# Walking Through a Minibinder Design Run against a YigZ Family Protein

The target is a YigZ family protein from Methylococcaceae; the sequence shown may be one domain of it.

Target sequence: MAFAYRIKTTKGTICRFHDAGEPSGTAGKPIFKYIEGHDLINVLCVVVRYLGGIKLGAGGLTRAYGNTAKQAIKEADIDEFIELARLSVVLDYKHLQSFEYNLKKFTGTIISKDFAGQVTLIVQLPESLVDEFLQVFPGRRVT

Starting binder design: DTPINVILVVRQDDDDDDDLAPYMLKARPVDKGELEIKARYKGKGKITKEQEKEIFEKLKKLLKREFGIKKVKIEVERRR

This is the structural model for those sequences.
Amino acid sequence: MAFAYRIKTTKGTICRFHDAGEPSGTAGKPIFKYIEGHDLINVLCVVVRYLGGIKLGAGGLTRAYGNTAKQAIKEADIDEFIELARLSVVLDYKHLQSFEYNLKKFTGTIISKDFAGQVTLIVQLPESLVDEFLQVFPGRRVT
Amino acid sequence: DTPINVILVVRQDDDDDDDLAPYMLKARPVDKGELEIKARYKGKGKITKEQEKEIFEKLKKLLKREFGIKKVKIEVERRR
Repeated sequence: MAFAYRIKTTKGTICRFHDAGEPSGTAGKPIFKYIEGHDLINVLCVVVRYLGGIKLGAGGLTRAYGNTAKQAIKEADIDEFIELARLSVVLDYKHLQSFEYNLKKFTGTIISKDFAGQVTLIVQLPESLVDEFLQVFPGRRVT
Repeated sequence: DTPINVILVVRQDDDDDDDLAPYMLKARPVDKGELEIKARYKGKGKITKEQEKEIFEKLKKLLKREFGIKKVKIEVERRR
């Protein structure tokens, strides 16, 4: 029973994967890579493989387990379990449309807008993209 | 304290591309050291009731080992 999980706790995020009798790095690690690559939290994905006919090589096993996890996670309704960050961004009004367009490239959404001398936005985007986002736009994390 | 999505996928090693019977499970804490899991069978794959029982017993052992859970209750919903 190969598995991987990524769970956010009050003390941080805990992650584990286990290959469970498969060759090292061929089962649990591919599952975990999908979870981590999509910033999923509070997810345990377990894959059970029954004995059968054809043995796959390490590359084939890796791909099979990864694709299996990908398909199963897509069928689950887990959008609410993507790890997100909130940032505060201050813009001039003339840059708002361009920012909104670029925010979509970072899979981001606008949570609030505050219109004063400048536009102050609270945005939400995947945690893994925050560092790249901040290289392009000025912003600060909001707790 | 936080609900966990448990995704259980059963892969039969049978050489054709009809291979996935995912269970979608939602686990929530009930009491200290106890976990309730509601399982929904979503696949078209073929597993026996004996295989299903073995899989769920192994899942219970995994949860007890990994998370220190004393009791796991699994309910299965079947939809076709």

Every structure, contact and change in binding described here was computed by a model, and none of it should be taken as a laboratory result.

## 1. Asn5Leu, Asp15Ser and Leu59Pro

The first candidate combined Asn5Leu in the binder's first strand, Asp15Ser in a loop and Leu59Pro in its first helix. Bearing these substitutions, the binder was predicted to bind the target less strongly, so the starting design remained the parent.

In the parent, the backbone of Asn5 hydrogen-bonded with target Asn42 and Leu44, while its side chain lay against target Phe81. Asp15 came only loosely near target Ile54, and Leu59 rested on target Met1. The model could not place the mutant reliably, so its new contacts cannot be read. One plausible contributor is Leu59Pro, since proline tends to disrupt helices, but the three mutations were not separated.

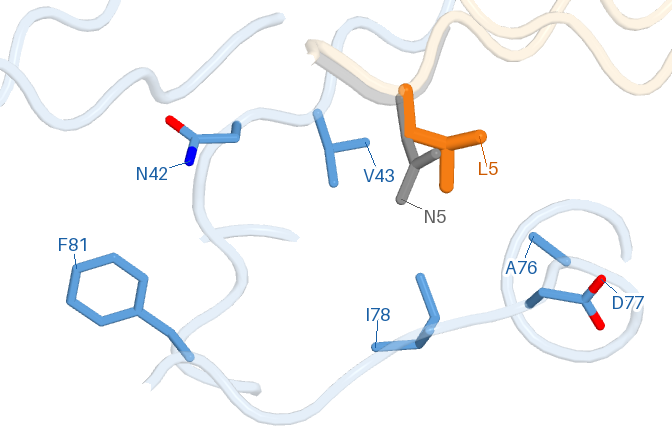
Close-up of Asn5Leu, with the old side chain in gray, the new one in orange and target residues including Asn42, Ile78 and Phe81 in blue. The close-ups each come from a single predicted structure, whose polar contacts are dashed; the text goes by what most predictions agree on, which may be fewer bonds.

## 2. Pro3Leu, Leu63Tyr and Glu66Tyr

This candidate changed Pro3, in the loop before the first strand, and two residues of the first helix, Leu63 and Glu66. For binding to the target, the set was predicted to be inconsequential, and the parent was kept.

Residue 3 stayed at the margin of target Asn42 either way. Tyr63 gained packing against target Leu44, which Leu63 had only grazed. Glu66 had touched target Phe3 and Tyr5, hydrogen-bonded to Tyr5 and formed a salt bridge with target Arg16. Tyr66 kept contact with Phe3 and Arg16 but, having no negative charge, lost the salt bridge. Gains and losses may simply have balanced. Elsewhere, binder Asn5 lost target Phe81 and binder Phe67 lost target Ile7.

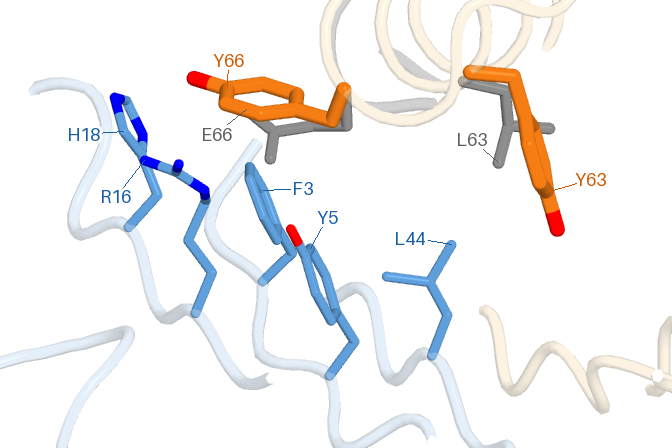
Close-up of Glu66Tyr and Leu63Tyr near target Phe3, Tyr5, Arg16 and Leu44.

## 3. Val6Ile, Arg11Gln and Pro22Asp

Here Val6Ile and Arg11Gln fell in the first strand and Pro22Asp in the second. The triple variant was predicted to be no different from the parent in binding, so the parent did not change.

Ile6 packed on target Leu44 just as Val6 had. At position 11 the backbone hydrogen bonds with target Val48 and Tyr50 survived. The Arg11 side chain had lain against target Arg49, whereas Gln11 hydrogen-bonded to Arg49 and Thr68 and packed on Thr68. Asp22 placed a negative charge near target Glu75, which could have offset that gain through repulsion. Some neighboring contacts also moved: binder Val9 lost target Ala72, Leu20 lost Gln71, and Met24 exchanged Ala76 for Phe81.

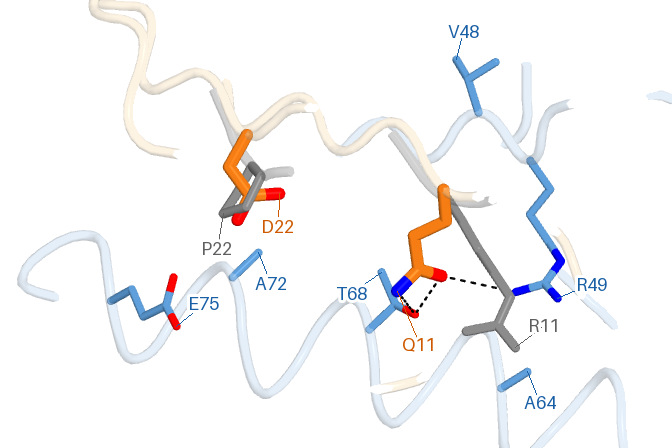
Close-up of Arg11Gln and Pro22Asp, with target Arg49, Thr68 and Glu75 among the residues drawn.

## 4. Leu8Lys, Glu54Met and Glu66Met

This candidate carried Leu8Lys in the first strand and Glu54Met and Glu66Met in the first helix. Taken on its own, it may well bind the target far less tightly than the parent, according to the prediction, and it was not carried forward.

Leu8 had packed on target Val46. Glu54 had no lasting contact with the target, while Glu66 held its salt bridge with target Arg16 and its hydrogen bond to target Tyr5. The model offered no dependable placement for the mutant, so what replaced these contacts is unknown. A likely factor is the charge of lysine, a poor match for a greasy neighbor such as Val46, though losing Glu66 could also have contributed.

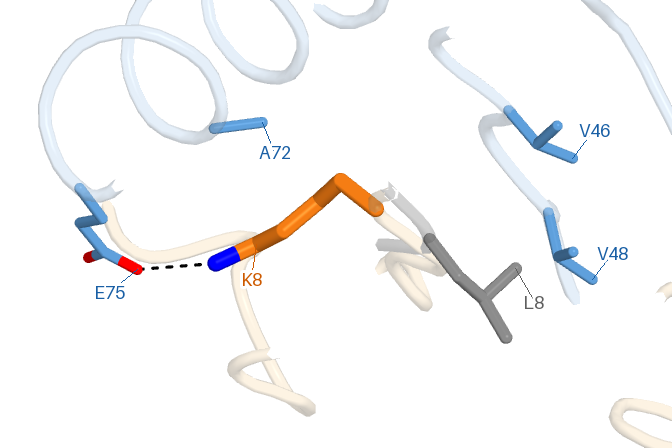
Close-up of Leu8Lys near target Val46, Val48, Ala72 and Glu75.

## 5. Gln12His, Asp14Asn and Lys26Arg

The mutations were Gln12His at the end of the first strand, Asp14Asn in the loop that follows, and Lys26Arg in the second strand. Bearing all three, the binder was predicted to bind the target more strongly, and it became the new parent.

None of the three original side chains had a steady contact with the target. His12 packed on target Tyr50, and Arg26 formed a salt bridge with target Glu80; Asn14 still touched nothing consistently. The new aromatic and charge-paired contacts offer a reasonable explanation, but the set does not show how much each contributed. Binder Asn5 also gained a side-chain hydrogen bond to the backbone of target Asn42, Val9 gained packing on Val47, and Arg11 on Thr68.

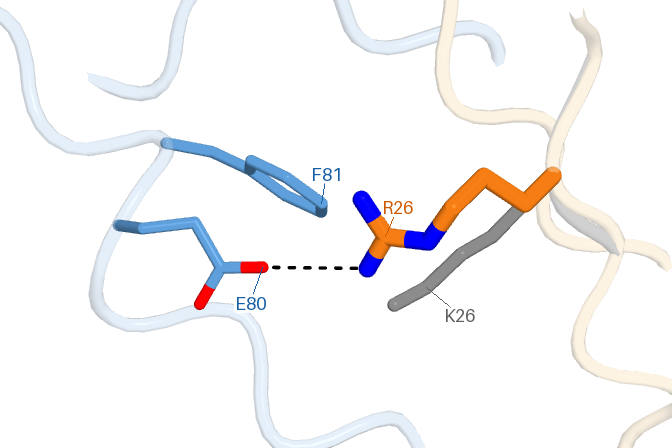
Close-up of Lys26Arg beside target Glu80 and Phe81.

## 6. Ile7Met, Val10Leu and Pro22Arg

Two first-strand mutations, Ile7Met and Val10Leu, were joined by Pro22Arg in the second strand. For binding to the target, the combination was predicted to be harmful, and the parent stayed in place.

The backbone of residue 7 kept its hydrogen bonds with target Leu44 and Val46. Its side chain gave up target Ala76 and picked up Cys45, while retaining Ala72 and Ile73. Leu10 still packed on target Tyr50. Arg22 formed a salt bridge with target Glu75 and touched Gln71, but no longer packed on Ala72. Binder Val9 lost target Val47 and Ala72, and Asn5 lost its side-chain hydrogen bond. Perhaps the added charge pair did not repay the lost nonpolar packing.

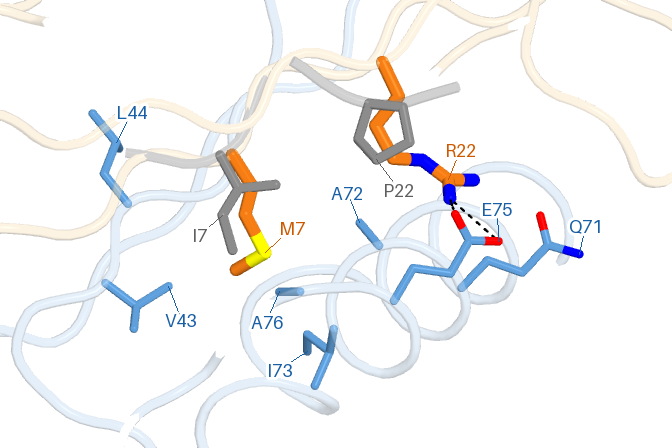
Close-up of Ile7Met and Pro22Arg, with target Ala72, Glu75 and Ala76 among the residues drawn.

## 7. Leu8Ile, Asp13Thr and Leu59Tyr

This candidate brought together Leu8Ile in the first strand, Asp13Thr in the following loop and Leu59Tyr in the first helix. The variant was predicted to be a weaker binder than the parent, which was therefore retained.

Asp13 had formed a salt bridge with target Arg49, packed on Arg49 and Leu51, and hydrogen-bonded through its side chain to the backbone of Gly52. Thr13 lost all of these, though its backbone paired with target Val48 and Tyr50 and its side chain met Thr68. Ile8 packed on target Leu44 instead of Val46, and Tyr59 settled on Met1. The loss of a charge opposite Arg49 is a likely cost. The whole binder also shifted, however, so not every change in contact can be traced to a particular mutation.

## 8. Pro3Arg, Asn5Gln and Lys58Arg

Pro3Arg changed the leading loop, Asn5Gln the first strand and Lys58Arg the first helix. Taken on its own, this candidate may well bind the target more tightly than the parent, by the model's estimate, and it took over as the parent.

Residue 3 remained on the fringe of target Asn42, and residue 58 packed on target Met1 before and after. The clearest difference was at position 5. Its backbone pairing with target Asn42 and Leu44 was preserved, while the Gln5 side chain packed on Ile78 and hydrogen-bonded to the backbone of Asp79, leaving Phe81. The longer side chain may have helped by reaching these neighbors. Binder Met24 also gained target Ile78, and Arg26 swapped its salt bridge from Glu80 to Asp79.

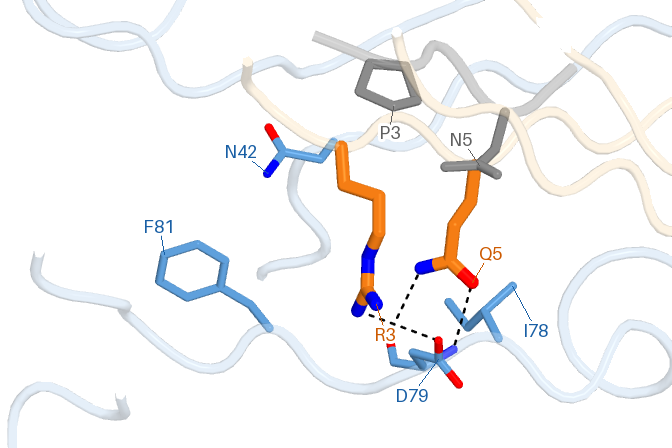
Close-up of Asn5Gln and Pro3Arg near target Asn42, Ile78, Asp79 and Phe81.

## 9. Met24Asp

A single mutation was made here, Met24Asp in the second strand. Bearing it, the binder was predicted to bind the target less strongly, and the parent was left unchanged.

Met24 had packed on target Ala76 and Ile78. Asp24 made no steady contact, so the probable cost was nonpolar packing that the small acid did not replace in this pose. Binder Gln5 gained a side-chain hydrogen bond to the backbone of target Asp77, but Ile7 lost Ile78, Arg11 lost its hydrogen bond to Thr68, and Lys42 lost one to the backbone of Glu75.

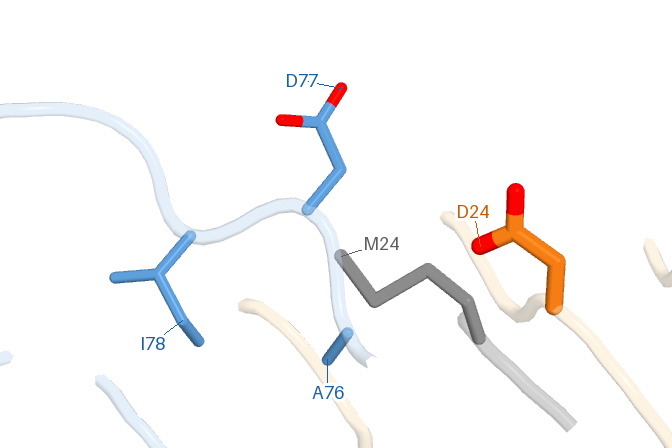
Close-up of Met24Asp near target Ala76, Asp77 and Ile78.

## 10. Ile4Phe, Gln5Arg and Ile7Leu

All three mutations lay in the first strand: Ile4Phe, Gln5Arg and Ile7Leu. For binding to the target, they were together predicted to be harmful, and the parent held its place.

Phe4 packed on target Ile7, as Ile4 had. Arg5 formed a salt bridge with target Asp79 and hydrogen-bonded to the backbone of Asp77. Leu7 kept its backbone pairing and its packing on Ile73 and Ala76, gained Val43 and Cys45, and lost Ala72 and Ile78. Binder Arg11 also lost its contacts with target Thr68, and Val9 lost Val47. These contacts do not clearly explain the decline, since the mutated positions gained about as visibly as they lost.

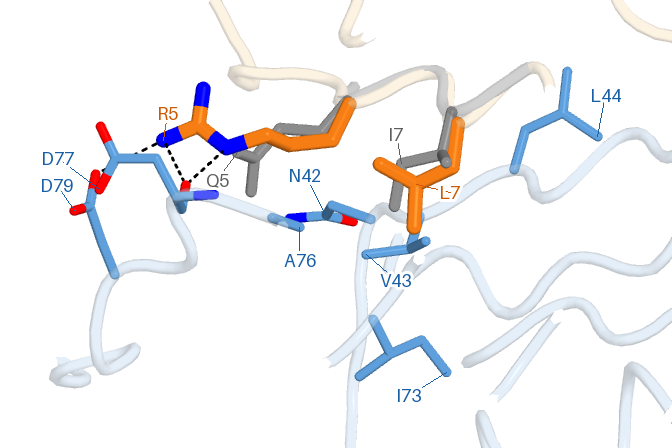
Close-up of Ile7Leu and Gln5Arg, with target Val43, Ala76, Asp77 and Asp79 among the residues drawn.

## 11. Arg3Pro, Gln5Asn, Arg11Met and Leu20Asp

This candidate returned positions 3 and 5 to their starting residues, Pro and Asn, and added Arg11Met in the first strand and Leu20Asp in a loop. The variant was predicted to be a weaker binder than the parent and was set aside.

Asn5 went back to target Phe81, giving up Ile78 and the hydrogen bond to the backbone of Asp79. Met11 packed broadly on target Arg49, Ala64, Tyr65 and Thr68 but lost the hydrogen bond to Thr68. Leu20 had packed on Thr68 and Gln71; Asp20 made only passing contact with Thr68. Swapping a nonpolar side chain for a charged one at position 20 probably cost packing, although four simultaneous mutations prevent a firm assignment.

## 12. Arg3Val, Asp13Glu and Glu66Leu

Arg3Val and Asp13Glu altered two loops, and Glu66Leu the first helix. Taken on its own, the triple mutant may well bind the target less tightly than the parent, the model suggested, so the parent continued.

Position 3 again did little more than approach target Asn42. Glu13 kept a negative charge, the backbone pairing with target Tyr50 and a hydrogen bond to the backbone of Gly52, yet lost the salt bridge with Arg49. Leu66 still packed on target Phe3, Tyr5 and Arg16 but could not maintain the hydrogen bond to Tyr5 or the salt bridge with Arg16. Losing both charge pairs with target arginines is a reasonable explanation.

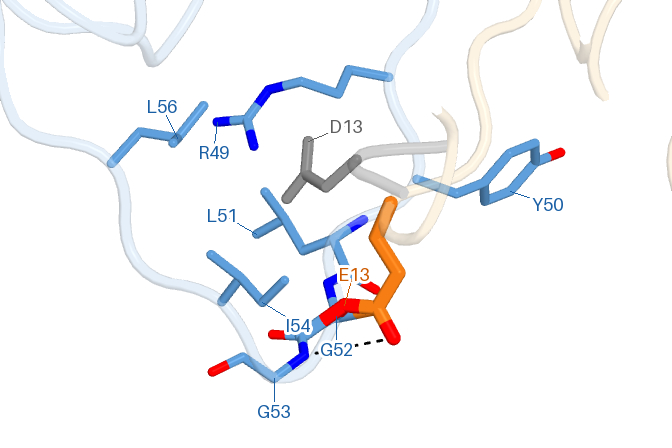
Close-up of Asp13Glu near target Arg49, Tyr50, Leu51 and Gly52.

## 13. Asp13Tyr

Only the loop residue Asp13 was changed, to tyrosine. Bearing Asp13Tyr, the binder was predicted to bind the target less strongly, and the parent was not replaced.

Tyr13 touched more of the target than Asp13 had, reaching Arg49, Leu51, Gly52, Ile54, Lys55 and Leu56, and it hydrogen-bonded to the backbone of Leu56. It could not form the salt bridge with Arg49, which may have mattered more than the added contact. Binder Leu20 also lost target Thr68 and Gln71, and Ile7 lost Ile78.

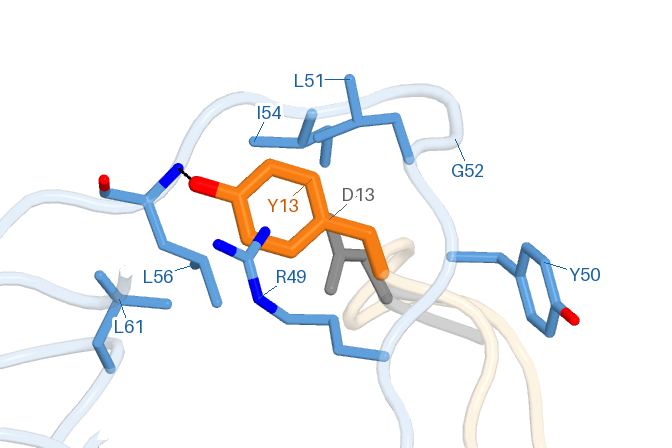
Close-up of Asp13Tyr, with target Arg49, Leu51, Ile54 and Leu56 among the residues drawn.

## 14. Ile7Arg, Lys42Glu and Ile55Leu

The mutations were Ile7Arg in the first strand, Lys42Glu in a loop and Ile55Leu in the first helix. For binding to the target, the set was predicted to be harmful, and the parent was retained.

Arg7 kept the backbone pairing and packed on target Cys45 and Ala76, but lost Ile73, Ile78 and its packing on Ala72, to whose backbone it now hydrogen-bonded. Glu42 lost the hydrogen bond Lys42 had made to the backbone of Glu75. Leu55 packed on target Val48 as before. Placing a charged side chain among mostly nonpolar neighbors at position 7 was a likely cost, with the charge reversal at 42 a possible second one.

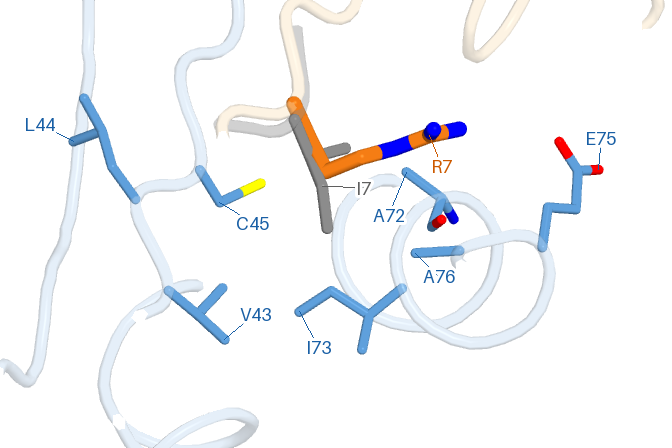
Close-up of Ile7Arg, with target Cys45, Ala72, Ile73 and Ala76 among the residues drawn.

## 15. Ile4Phe, Ile7Leu, Val9Ala and Pro22Ile

Three first-strand mutations, Ile4Phe, Ile7Leu and Val9Ala, were combined with Pro22Ile in the second strand. The variant was predicted to be a stronger binder than the parent and became the new parent.

Phe4 moved from target Ile7 to Asn42 and Leu44. Leu7 packed on Val43, Cys45, Ile73 and Ala76. Ala9 kept its backbone bonds with Val46 and Val48 but lost side-chain packing on Val47, Thr68 and Ala72. Ile22 extended the contact with Ala72 to Gln71 and Glu75, a gain that may reflect its larger nonpolar side chain. Several polar contacts made by binder Arg26 and Lys42 disappeared, so the contacts explain the improvement only in part.

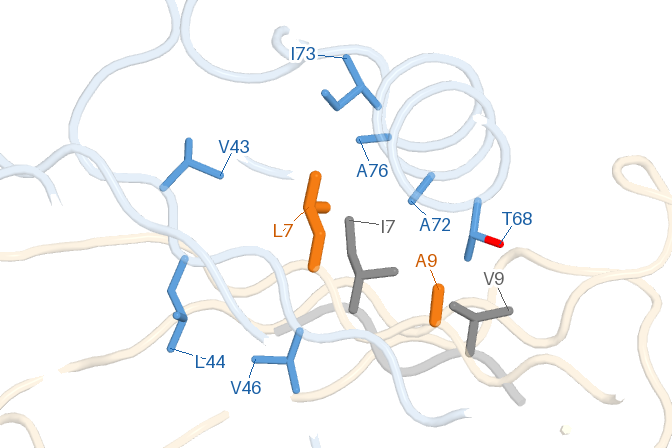
Close-up of Ile7Leu and Val9Ala, with target Val43, Thr68, Ala72 and Ala76 among the residues drawn.

## 16. Leu7Met, Asp13Phe and Lys42Asn

This candidate paired Leu7Met in the first strand with two loop mutations, Asp13Phe and Lys42Asn. Taken on its own, it may well bind the target far less tightly than the parent, as modelled, and the parent stood.

Met7 retained target Cys45 and Ile73 and gained Phe81, but lost Val43 and Ala76. Phe13 packed on Arg49, Leu61, Ala64 and Tyr65 while losing the salt bridge with Arg49 and its bonds to Tyr50 and Gly52. Asn42 replaced a salt bridge with target Glu80 by a hydrogen bond to Glu75. The loss of two charge pairs is a plausible main cost, but the mutations were not tested apart.

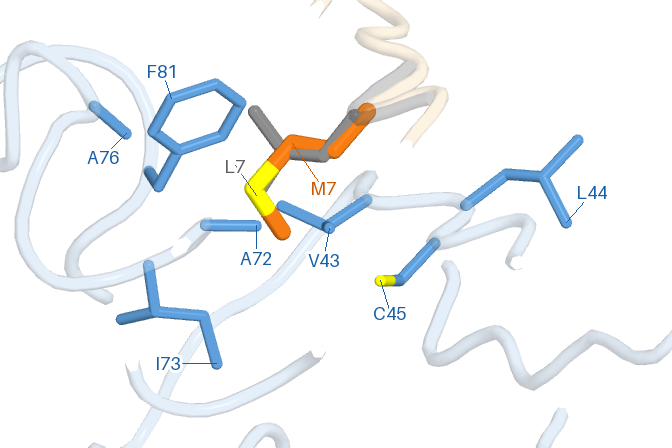
Close-up of Leu7Met, with target Val43, Cys45, Ala76 and Phe81 among the residues drawn.

## 17. Asp17Gln, Ile55Tyr and Leu62Met

Asp17Gln changed a loop, while Ile55Tyr and Leu62Met changed the first helix. Bearing these substitutions, the binder was predicted to bind the target less strongly, and the parent was kept.

Asp17 had packed on and hydrogen-bonded to target Asn67; Gln17 held no steady contact. Tyr55 kept target Tyr50 but lost Val48. Met62 kept Phe3 and gained Leu44, yet lost Met1 and Val46. The shared theme is lost contact at all three positions, which may account for the decline, even though binder Arg58 gained a hydrogen bond to Tyr50.

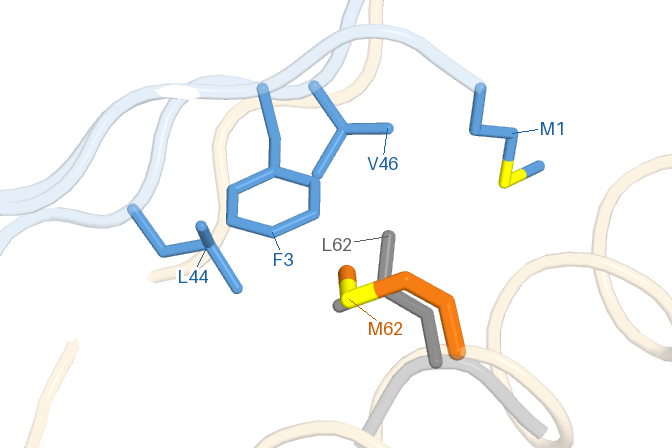
Close-up of Leu62Met near target Met1, Phe3, Leu44 and Val46.

## 18. Met24Asp

The second-strand mutation Met24Asp was tried once more, now on the parent carrying Phe4, Leu7, Ala9 and Ile22. For binding to the target, it was predicted to be beneficial, and the result became the new parent.

Met24 had packed on target Ala76 and Phe81. Asp24 kept Ala76 and hydrogen-bonded to the backbone of Asp77, despite the like charge of that residue nearby. Binder Gln5 and Arg26 also gained side-chain hydrogen bonds to the backbone of Asp77, while Gln5 lost Phe81. In candidate 9, the same aspartate had found no steady contact. The new polar contacts probably explain the difference, though why this background allowed them is not evident.

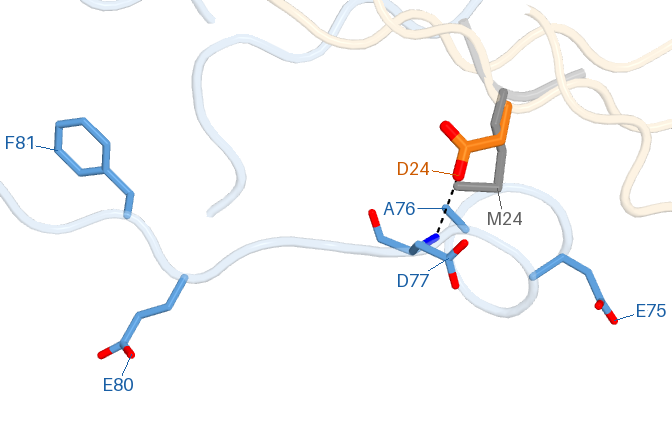
Close-up of Met24Asp, with target Ala76, Asp77 and Phe81 among the residues drawn.

## 19. Phe4Ser, His12Lys, Asp13Phe and Asp17Thr

The mutations were Phe4Ser and His12Lys in the first strand, and Asp13Phe and Asp17Thr in the loop beyond it. The variant was predicted to be a much weaker binder than the parent, which was carried through unchanged.

Phe4 had packed on target Asn42, His12 on Tyr50 and Asp17 on Asn67; their replacements made marginal contact or none. Phe13 packed on target Arg49, Leu56, Ala64 and Tyr65 but lost the salt bridge with Arg49 and the hydrogen bonds to Tyr50 and Gly52. Lost packing and a lost charge pair together offer a likely explanation, without showing which mattered most.

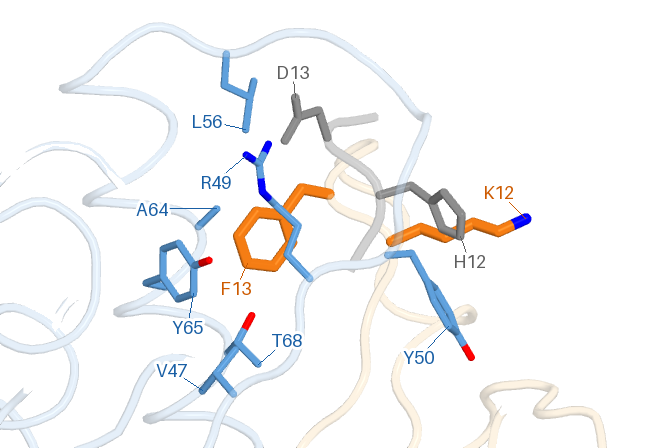
Close-up of Asp13Phe and His12Lys, with target Arg49, Tyr50, Ala64 and Tyr65 among the residues drawn.

## The final design

The best design overall was the parent produced by candidate 18. It was predicted to bind far more strongly than the starting design, and the model placed its interface with confidence.

Final binder sequence: DTRFQVLLAVRHDNDDDDDLAIYDLRARPVDKGELEIKARYKGKGKITKEQEKEIFERLKKLLKREFGIKKVKIEVERRR

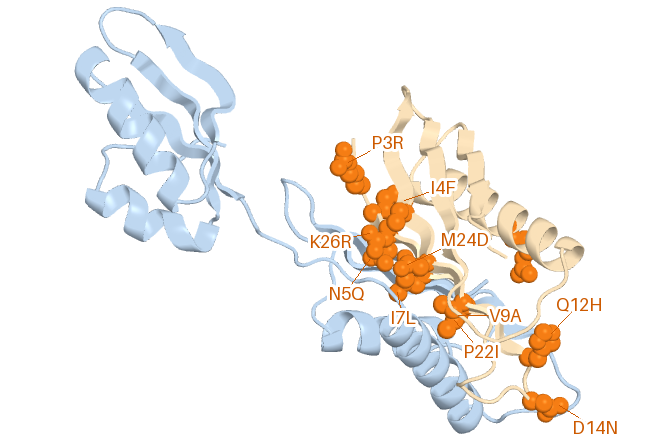
The whole final complex, with the target in pale blue, the binder in pale orange and the side chains that differ from the start as orange spheres.

## What this target wants from a binder

The predictions favor a first binder strand that pairs, backbone to backbone, with the target strand running from Asn42 to Tyr50. Along it, position 7 calls for a nonpolar side chain. Leucine appears in the final design, but it also appeared in a weaker combination, so its benefit depends on its partners or remains unproven. Methionine and arginine there occurred only in weaker sets. At position 5, glutamine is favored over the asparagine, leucine and arginine tried, again only in combinations.

The clearest advice concerns position 13: keep aspartate, opposite target Arg49. Tyrosine alone was predicted to weaken binding, and threonine, glutamate and phenylalanine all came in weaker sets. Extra aromatic contact did not make up for the missing salt bridge.

On the second strand, position 22 appears to suit a nonpolar residue such as isoleucine, while position 24 depends on its surroundings: aspartate was unfavorable in one background and favorable in another. Arginine at 26 can reach the acidic stretch of target Asp77, Asp79 and Glu80. Lysine at 42 can serve the same region, and both its replacements came in weaker sets.

On the helix, Leu62 covers target Met1, Phe3 and Val46, while Glu66 pairs with Arg16. Losing that glutamate was tolerated in one set and accompanied weaker binding in two others, so it is best kept but not proven essential. More generally, the predictions advise against putting charge into nonpolar contacts, giving up the pairings with Arg49 and Arg16, or judging a mutation by the amount of surface it touches.